The binder covers a surface of a DsrE family protein from a Nitrospirota bacterium, where helices meet a strand and its neighbouring loops, mixing charged side chains with hydrophobic patches. That binder is an antibody Fv. Every structure and binding outcome here comes from prediction, and none has been measured.

Target sequence: MKNILLVIDGPPDGKTAEKLRMGVGLTLDDGNKVSALLIDEGVFTASGLAREDRPDRPAWYEIDKHLEIFGDLNIDLIAHEPSVRGRDLRLDRFGIRLAVDKEVSLLLENADIVIT

Starting design: VH: DVQLQESGPSLVKPSQTLSLTCSVTGDSIKYQTYSWIRKFPGNRLEYMGYVRSSGNAYYNPSLKSRISITRDTSKNQYYLDLNSVTTEDTATYYCANYNGDYWGQGTLVTVSA VL: DIVLTQSPATLSVTPGNSVSLSCRASQSILISLHWYQQKSHESPRLLIKAAEILESGIPSRFSGSGSGTDFTLSINSVETEDFGMYFCQQNFNKPWTFGGGTKLEIK

The two are predicted to dock like this:
Amino acid sequence: MKNILLVIDGPPDGKTAEKLRMGVGLTLDDGNKVSALLIDEGVFTASGLAREDRPDRPAWYEIDKHLEIFGDLNIDLIAHEPSVRGRDLRLDRFGIRLAVDKEVSLLLENADIVIT
Amino acid sequence: DVQLQESGPSLVKPSQTLSLTCSVTGDSIKYQTYSWIRKFPGNRLEYMGYVRSSGNAYYNPSLKSRISITRDTSKNQYYLDLNSVTTEDTATYYCANYNGDYWGQGTLVTVSA
Amino acid sequence: DIVLTQSPATLSVTPGNSVSLSCRASQSILISLHWYQQKSHESPRLLIKAAEILESGIPSRFSGSGSGTDFTLSINSVETEDFGMYFCQQNFNKPWTFGGGTKLEIK
Repeated sequence: MKNILLVIDGPPDGKTAEKLRMGVGLTLDDGNKVSALLIDEGVFTASGLAREDRPDRPAWYEIDKHLEIFGDLNIDLIAHEPSVRGRDLRLDRFGIRLAVDKEVSLLLENADIVIT
Repeated sequence: DVQLQESGPSLVKPSQTLSLTCSVTGDSIKYQTYSWIRKFPGNRLEYMGYVRSSGNAYYNPSLKSRISITRDTSKNQYYLDLNSVTTEDTATYYCANYNGDYWGQGTLVTVSA
Repeated sequence: DIVLTQSPATLSVTPGNSVSLSCRASQSILISLHWYQQKSHESPRLLIKAAEILESGIPSRFSGSGSGTDFTLSINSVETEDFGMYFCQQNFNKPWTFGGGTKLEIK
């Protein structure tokens, strides 16, 4: 079993959508446990705040769809608490767990594979 | 301030469906995830499941297909249905937000013939 | 399922003295361990998250420590308002689970 940690640190755009799709795909191998960490600008991915002024931004339906699939597949969805607090966001959406700095460090240390 | 309040019957007969309502004030449930937790006699707590902002739910495997958690965003309420109850389902039922910092007061439900 | 074992089951203390409550996990949960207080006829109240972080409004006489499988809740100079049940809870892996509780009572 490999612990795989996806790090989503950028805005809700096409690159973020590709990482989320990859995360779903990685669970097809029963030997993988996948978790996703939203940090820095990545916390906006799950905020429900649309960024509709960016023509290159993926349809946020695609991002929301993959986050819902994460819940159905028991992929842990984790948000960096200081990143959320510093942006005055509430991220109960999608069943997101908040993690403090020490917890984030341990998640990174204990992952077999970190995908950035 | 977010406040949660459970309501429903205090007595349910075996084999029936236990149905509870959680009313939420101070926040819209449309964008948040909310949970049901129960406390058995003898102080054992069980996390039952949650309903996400999409309306999709997660259920503790121990409850298998007996449980349904749903919501009505127009009333700002979410619901627990637990089917085919037995006396072992006698517990105090709590609603709470996903991260556990807001809880309702709890409602005792007794399953008895 | 991850089992959380709390000890002792009951802890009797004279107000003013200090106590420690133990929670042990059946496998490593890193620091994804949270402590709740529940007084008679009240709902659970979150005290400490992520093993050591005090919730807003919780008195500084409460503290938490530990990582991996062994966790401790400490209360320095217990006050009469502190008597009640204490539960640990993990959210590392689903299903999320609670410990069996420690009852803190007056000696």

The prefixes H: and L: mark the antibody's heavy and light chains, and residues without a prefix belong to the target. Numbering runs sequentially along each chain, without an antibody numbering scheme.

In the starting model, the heavy chain meets Glu68, Asp72 and the stretch from Arg90 to Ile96, while the light chain meets Arg97 and the helix from Lys102 to Asn110. Each step is compared with the working design, the best one so far.

## Step 1: H:Asn99

What happens on mutating H:asparagine 99 to tyrosine in CDR-H3? The mutation is expected to reduce affinity sharply. The asparagine only grazes Asp92 and Ile96, and the variant cannot be placed reliably on the target. The large ring may not fit among its present neighbours.

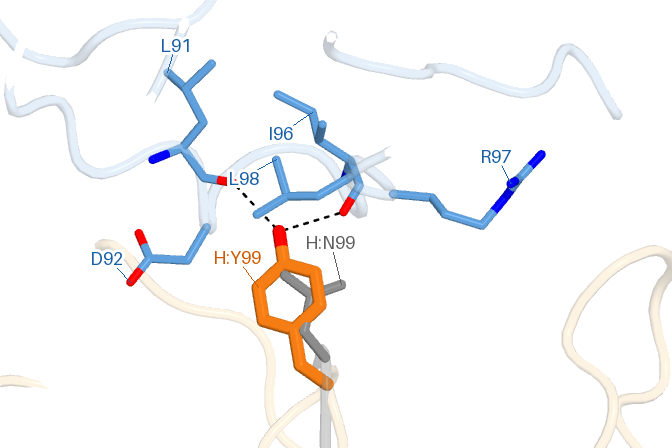
H:asparagine 99 to tyrosine near Asp92, Ile96 and Leu98, with the old side chain gray, the new one orange and target residues blue. Each close-up shows one of several predicted models, with close polar atoms joined by dashes; the text goes by what most predictions agree on, which may be fewer bonds.

## Step 2: L:Ile31

How does L:isoleucine 31 to valine, in CDR-L1, fare? A large reduction in affinity is expected. Isoleucine rests against Lys102, Glu103 and Leu106, whereas valine leaves the binding position uncertain. Being one carbon shorter, it may cover this helix less well.

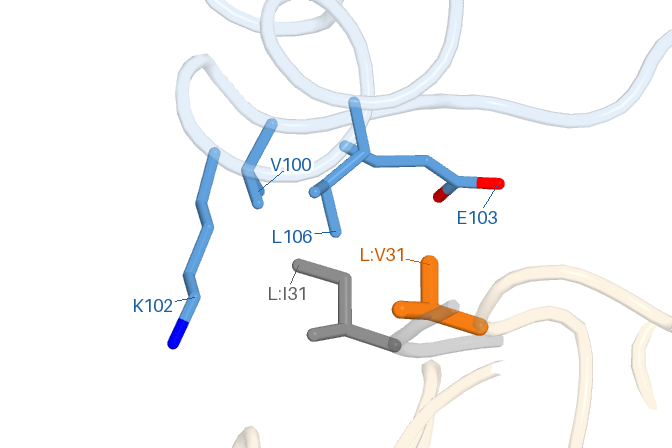
L:isoleucine 31 to valine beside Lys102, Glu103 and Leu106.

## Step 3: L:Phe92

What comes of L:phenylalanine 92 to tyrosine in CDR-L3? Affinity is expected to stay about the same, so the mutation is not kept. Phenylalanine brushes Asp76, while tyrosine hydrogen-bonds to Asn110, and H:Tyr58 gains contact with Asn74. The new bond may merely replace one with water.

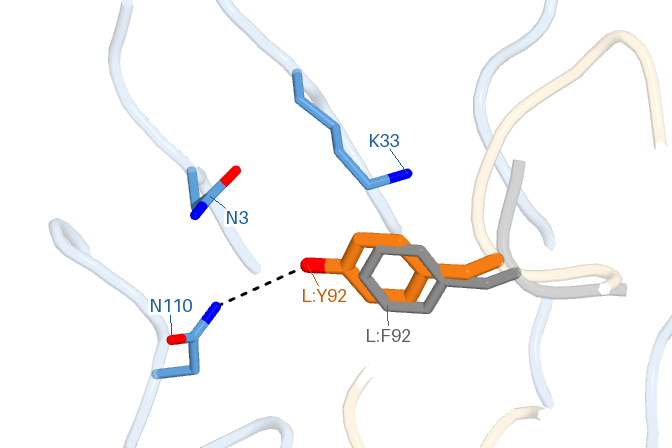
L:phenylalanine 92 to tyrosine near Lys33 and Asn110.

## Step 4: H:Tyr98

Back in CDR-H3, what does H:tyrosine 98 to asparagine do? It is expected to reduce affinity. Tyrosine lies against Gly95 and Ile96 and hydrogen-bonds to the Gly95 backbone, but asparagine gives no dependable model of the complex. A small amide probably cannot replace the ring's flat surface.

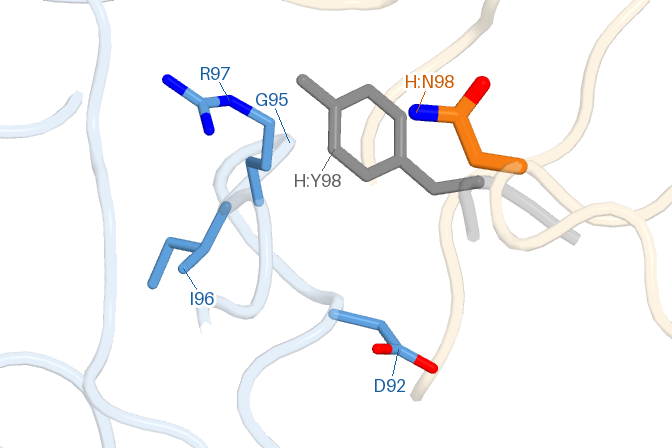
H:tyrosine 98 to asparagine beside Gly95 and Ile96.

## Step 5: H:Tyr98

And H:tyrosine 98 to glutamine, a longer amide? This is expected to reduce affinity greatly. Again the binder has no reliable placement, which suggests that extra reach does not substitute for a ring over Gly95 and Ile96.

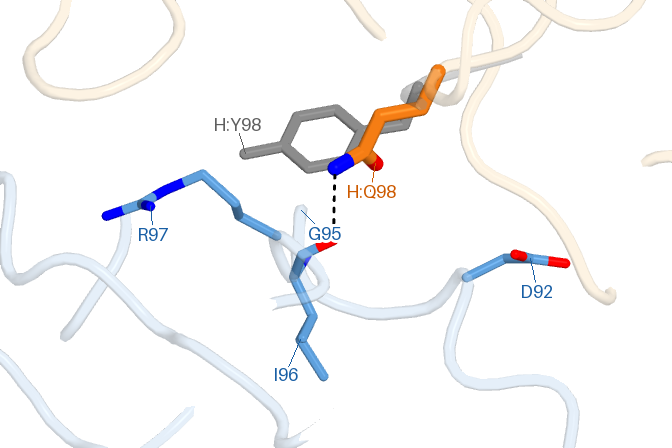
H:tyrosine 98 to glutamine beside Gly95 and Ile96.

## Step 6: H:Tyr98

What about H:tyrosine 98 to phenylalanine? The mutation is expected to enhance affinity, and it enters the working design. The ring still covers Gly95 and Ile96, although the bond to the Gly95 backbone goes, as does one from L:Ser32 to Arg97. Together, these variants suggest that the ring matters and the hydroxyl is a burden, perhaps because it is costly to bury.

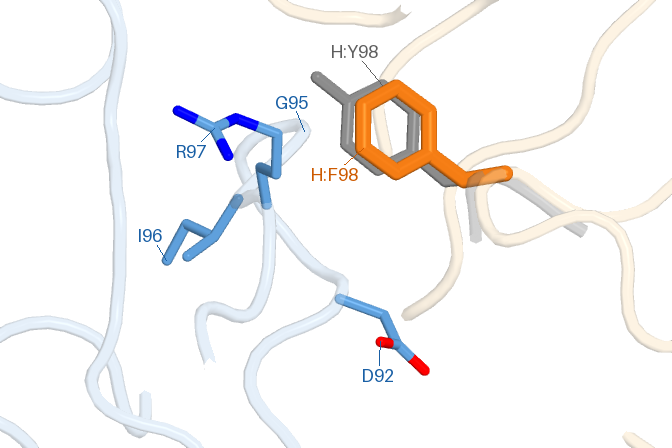
H:tyrosine 98 to phenylalanine beside Gly95 and Ile96.

## Step 7: H:Ser53 and H:Asn99

What follows from pairing H:serine 53 to alanine, in CDR-H2, with H:asparagine 99 to tyrosine? The pair is expected to enhance affinity, and both are carried forward. Alanine gives up serine's side-chain bond to the Arg93 backbone but keeps the packing and the bond between backbones.

Where asparagine made only light contact, H:Tyr99 presses against Asp92 and Leu98 and hydrogen-bonds to the Ile96 backbone. H:Gln32 also gains a hydrogen bond to Arg90, and the framework residue L:Lys49 a salt bridge to Glu81. Neither mutation can take sole credit, but the contrast with step 1 suggests that this tyrosine depends on its surroundings.

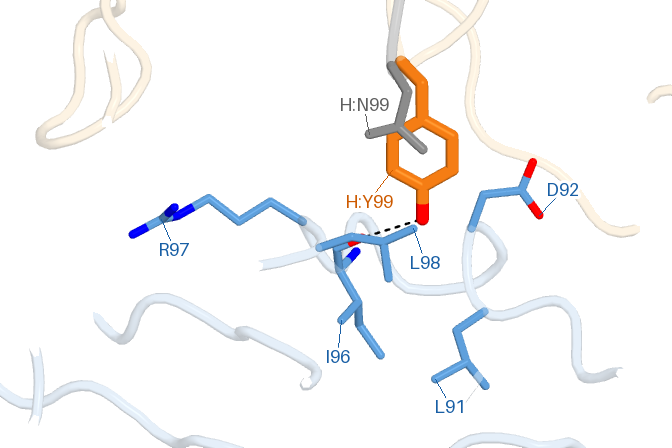
H:asparagine 99 to tyrosine near Asp92, Ile96 and Leu98.

## Step 8: H:Phe98

How does the design now respond to H:phenylalanine 98 to tyrosine? Restoring the hydroxyl is expected to reduce affinity steeply. Phenylalanine sits on Gly95 and Ile96, while the variant has no clear binding position. As in step 1, H:98 and H:99 are both tyrosine, so H:Tyr99 seems to need phenylalanine next door.

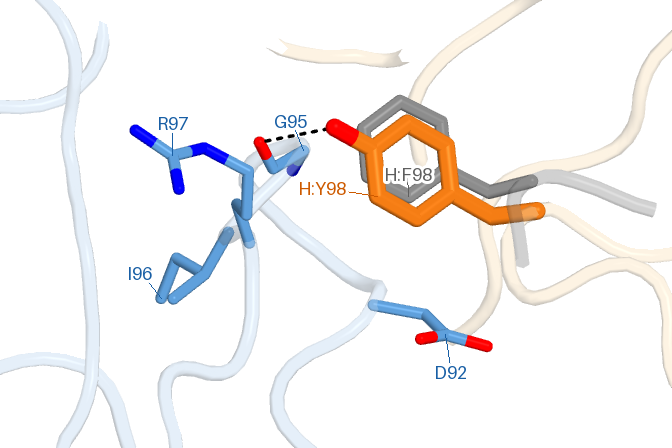
H:phenylalanine 98 to tyrosine beside Gly95 and Ile96.

## Step 9: H:Tyr99 and L:Ser32

What if H:tyrosine 99 to valine accompanies L:serine 32 to aspartate in CDR-L1? Together they are expected to reduce affinity substantially, and the modelled complex becomes unreliable. Valine lacks tyrosine's reach toward Asp92, Ile96 and Leu98. Aspartate puts a negative charge where serine hydrogen-bonds to the acidic Glu103. Either could be responsible.

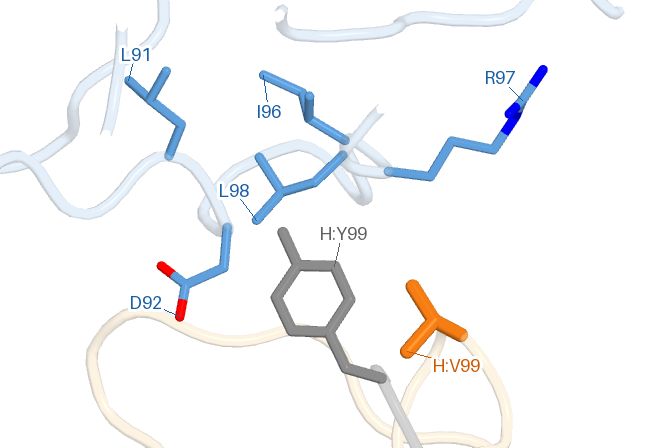
H:tyrosine 99 to valine near Asp92, Ile96 and Leu98.

## Step 10: H:Ala53

Where does H:alanine 53 to glutamine lead? It is expected to reduce affinity by a wide margin. Alanine's packing and backbone bond with Arg93 give way to glancing contacts with Leu49, Arg93 and Phe94. H:Arg52 loses its salt bridge to Glu68, and H:Gln32 loses its hold on Arg90 and Asp92. The longer side chain probably pushes the loop away.

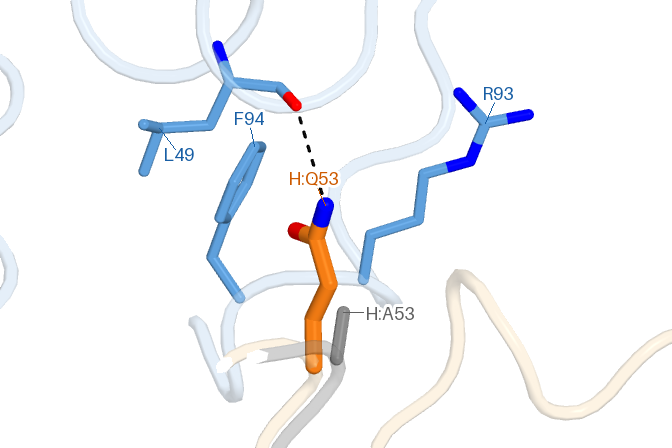
H:alanine 53 to glutamine near Leu49, Arg93 and Phe94.

## Step 11: L:Asn91

What is the effect of L:asparagine 91 to serine in CDR-L3? Reduced affinity is expected. Both residues only skim Arg97 here, so the local contacts do not explain the result, though the salt bridge from L:Lys49 to Glu81 disappears.

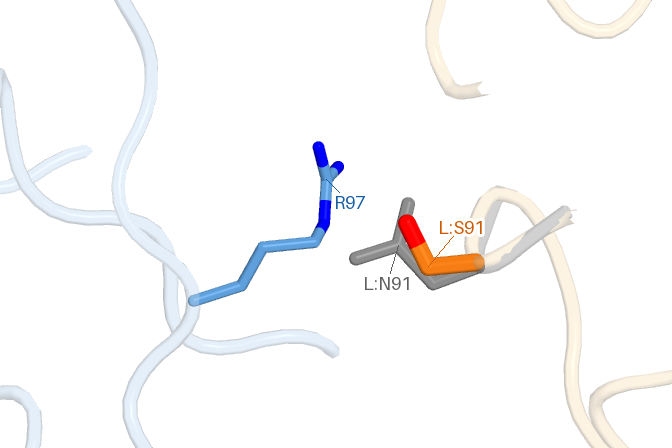
L:asparagine 91 to serine beside Arg97.

## Step 12: L:Leu30

How does L:leucine 30 to serine in CDR-L1 turn out? It is expected to reduce affinity heavily. Leucine nestles against Leu106, Leu107 and Asn110, while serine just reaches Leu106. L:Asn91 gains packing on Arg97, but contacts from H:Gln32 to Asp92 and from L:Lys49 to Glu81 are lost. The two target leucines appear to need a hydrophobic partner.

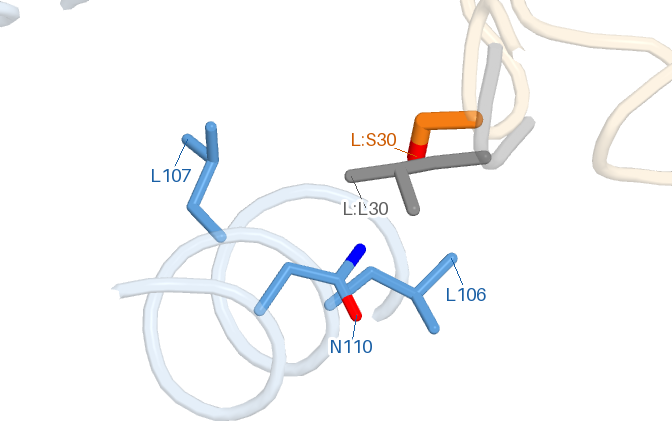
L:leucine 30 to serine near Leu106, Leu107 and Asn110.

## Step 13: L:Ser32

What does L:serine 32 to lysine bring? The mutation is expected to reduce affinity severely. Serine hydrogen-bonds to Glu103, and the lysine variant finds no trustworthy placement. Although its charge complements the glutamate, lysine may be too long for the space or be repelled by Arg97.

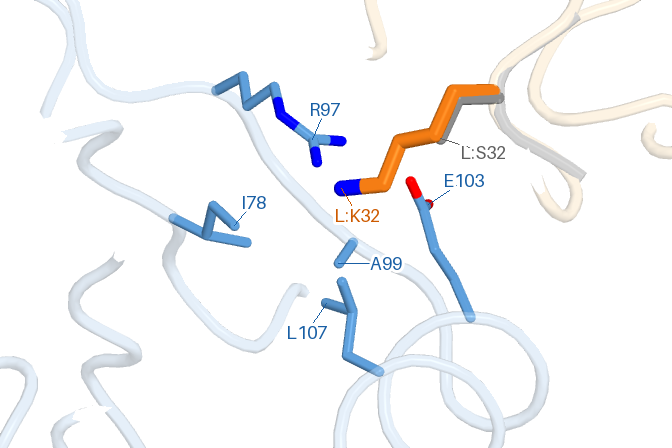
L:serine 32 to lysine, with the variant overlaid on the earlier design's pose, near Arg97, Glu103 and Leu107.

## Step 14: H:Asn56 and L:Leu30

How does H:asparagine 56 to lysine, in CDR-H2, combine with L:leucine 30 to tyrosine? Affinity is expected to fall a long way, and the binder's position becomes uncertain. The pair replaces both a hydrogen-bond partner of Glu68 and the leucine covering Leu106, Leu107 and Asn110. Either larger side chain could crowd its site, and their effects cannot be separated.

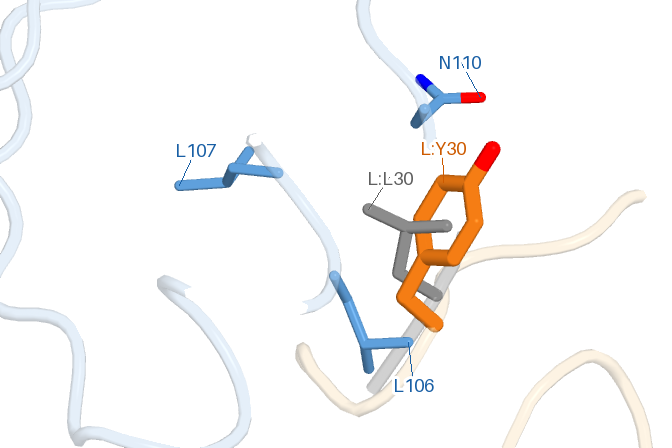
L:leucine 30 to tyrosine near Leu106, Leu107 and Asn110.

## Step 15: H:Gln32

What happens with H:glutamine 32 to glycine in CDR-H1? It is expected to enhance affinity, and it joins the working design. Glutamine hydrogen-bonds to Arg90 and leans on Asp92, while glycine makes only faint contact with these and Arg93.

The neighbours adjust, however. H:Tyr31 now packs against Arg90, H:Tyr99 bonds to the Asp92 backbone, and H:Thr33 rearranges its bonding to Asp92, though H:Phe98 slips off Ile96. Glycine's small size and flexibility may let the loop settle more comfortably.

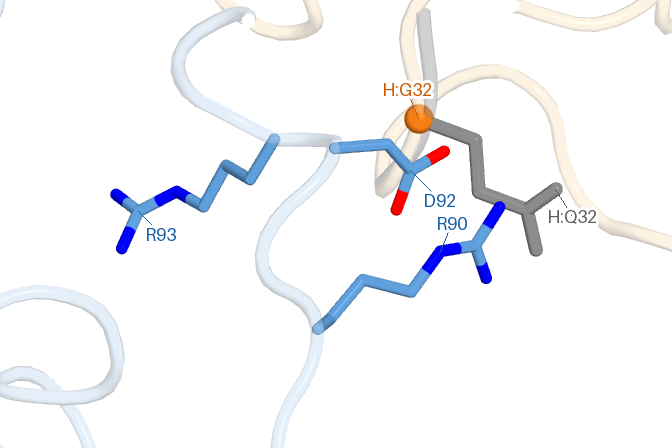
H:glutamine 32 to glycine near Arg90, Asp92 and Arg93.

## Step 16: H:Tyr31 and L:Ser32

What results from H:tyrosine 31 to aspartate, in CDR-H1, together with L:serine 32 to alanine? The pair is expected to leave affinity roughly unchanged and is not adopted. Aspartate trades packing on Arg90 for a salt bridge to Arg93. Alanine loses the hydrogen bonds that serine now makes to Arg97 and Glu103. A gain and a loss may cancel, or both mutations may matter little.

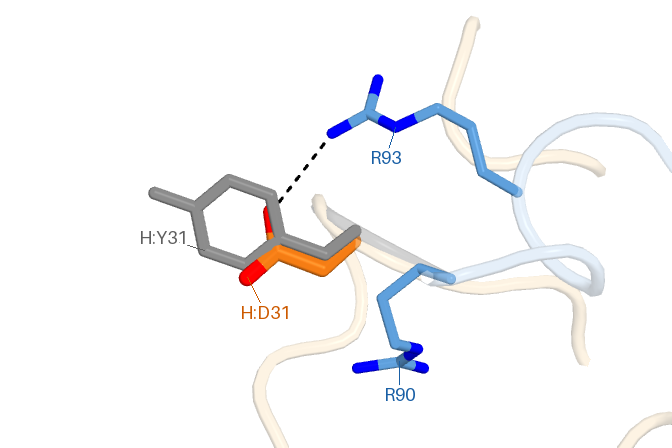
H:tyrosine 31 to aspartate near Arg90 and Arg93.

## Step 17: H:Ala53

And what of H:alanine 53 to tyrosine? It is expected to reduce affinity considerably. The ring contacts Arg93 and Phe94, and H:Phe98 regains Ile96, but the backbone bond to Arg93 is gone. Glutamine loses the same bond, which suggests that only a small residue lets the backbones approach.

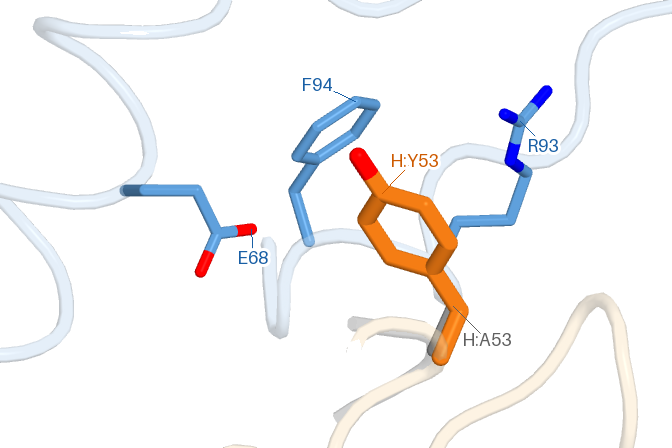
H:alanine 53 to tyrosine near Glu68, Arg93 and Phe94.

## The resulting design

The best design is the one from step 15, which differs from the start by H:Gly32, H:Ala53, H:Phe98 and H:Tyr99. Its interface is modelled with confidence, and its predicted affinity is far higher than that of the starting design.

Final design: VH: DVQLQESGPSLVKPSQTLSLTCSVTGDSIKYGTYSWIRKFPGNRLEYMGYVRASGNAYYNPSLKSRISITRDTSKNQYYLDLNSVTTEDTATYYCANFYGDYWGQGTLVTVSA VL: DIVLTQSPATLSVTPGNSVSLSCRASQSILISLHWYQQKSHESPRLLIKAAEILESGIPSRFSGSGSGTDFTLSINSVETEDFGMYFCQQNFNKPWTFGGGTKLEIK

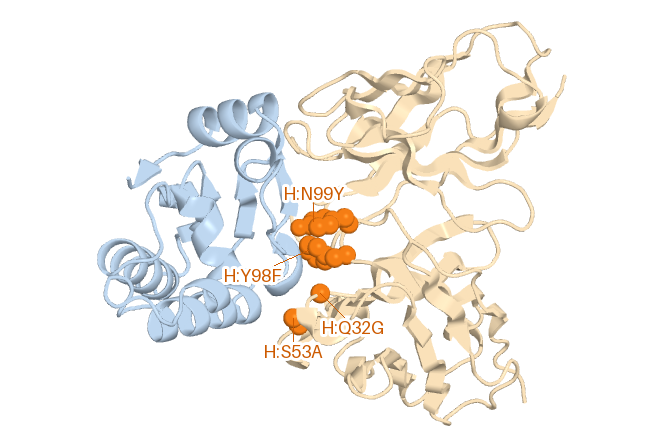
The whole final complex, with the target pale blue, the binder pale orange and the side chains that differ from the start shown as orange spheres.

## What this target wants

Along the target's stretch from Arg90 to Leu98, the predictions favor two aromatic rings: phenylalanine at H:98 over Gly95, and tyrosine at H:99, packing on Asp92 and Leu98 and bonding to the backbone. Small residues suit the flanks, with glycine at H:32 and alanine at H:53, whose backbone meets that of Arg93.

On the helix bearing Leu106, they favor leucine at L:30 and isoleucine at L:31, with a small, uncharged residue at L:32 and asparagine kept at L:91. The final model also pairs H:Arg52 with Glu68 and Asp72, H:Asp27 with Arg90, L:Lys49 with Glu81 and L:Glu52 with Lys102, although no step mutates these binder residues.

The predictions disfavor amides at H:98, tyrosines at both H:98 and H:99, bulk at H:53, lysine at L:32, and smaller side chains at L:30 or L:31. On this surface, a close fit appears to count for more than an extra side-chain hydrogen bond.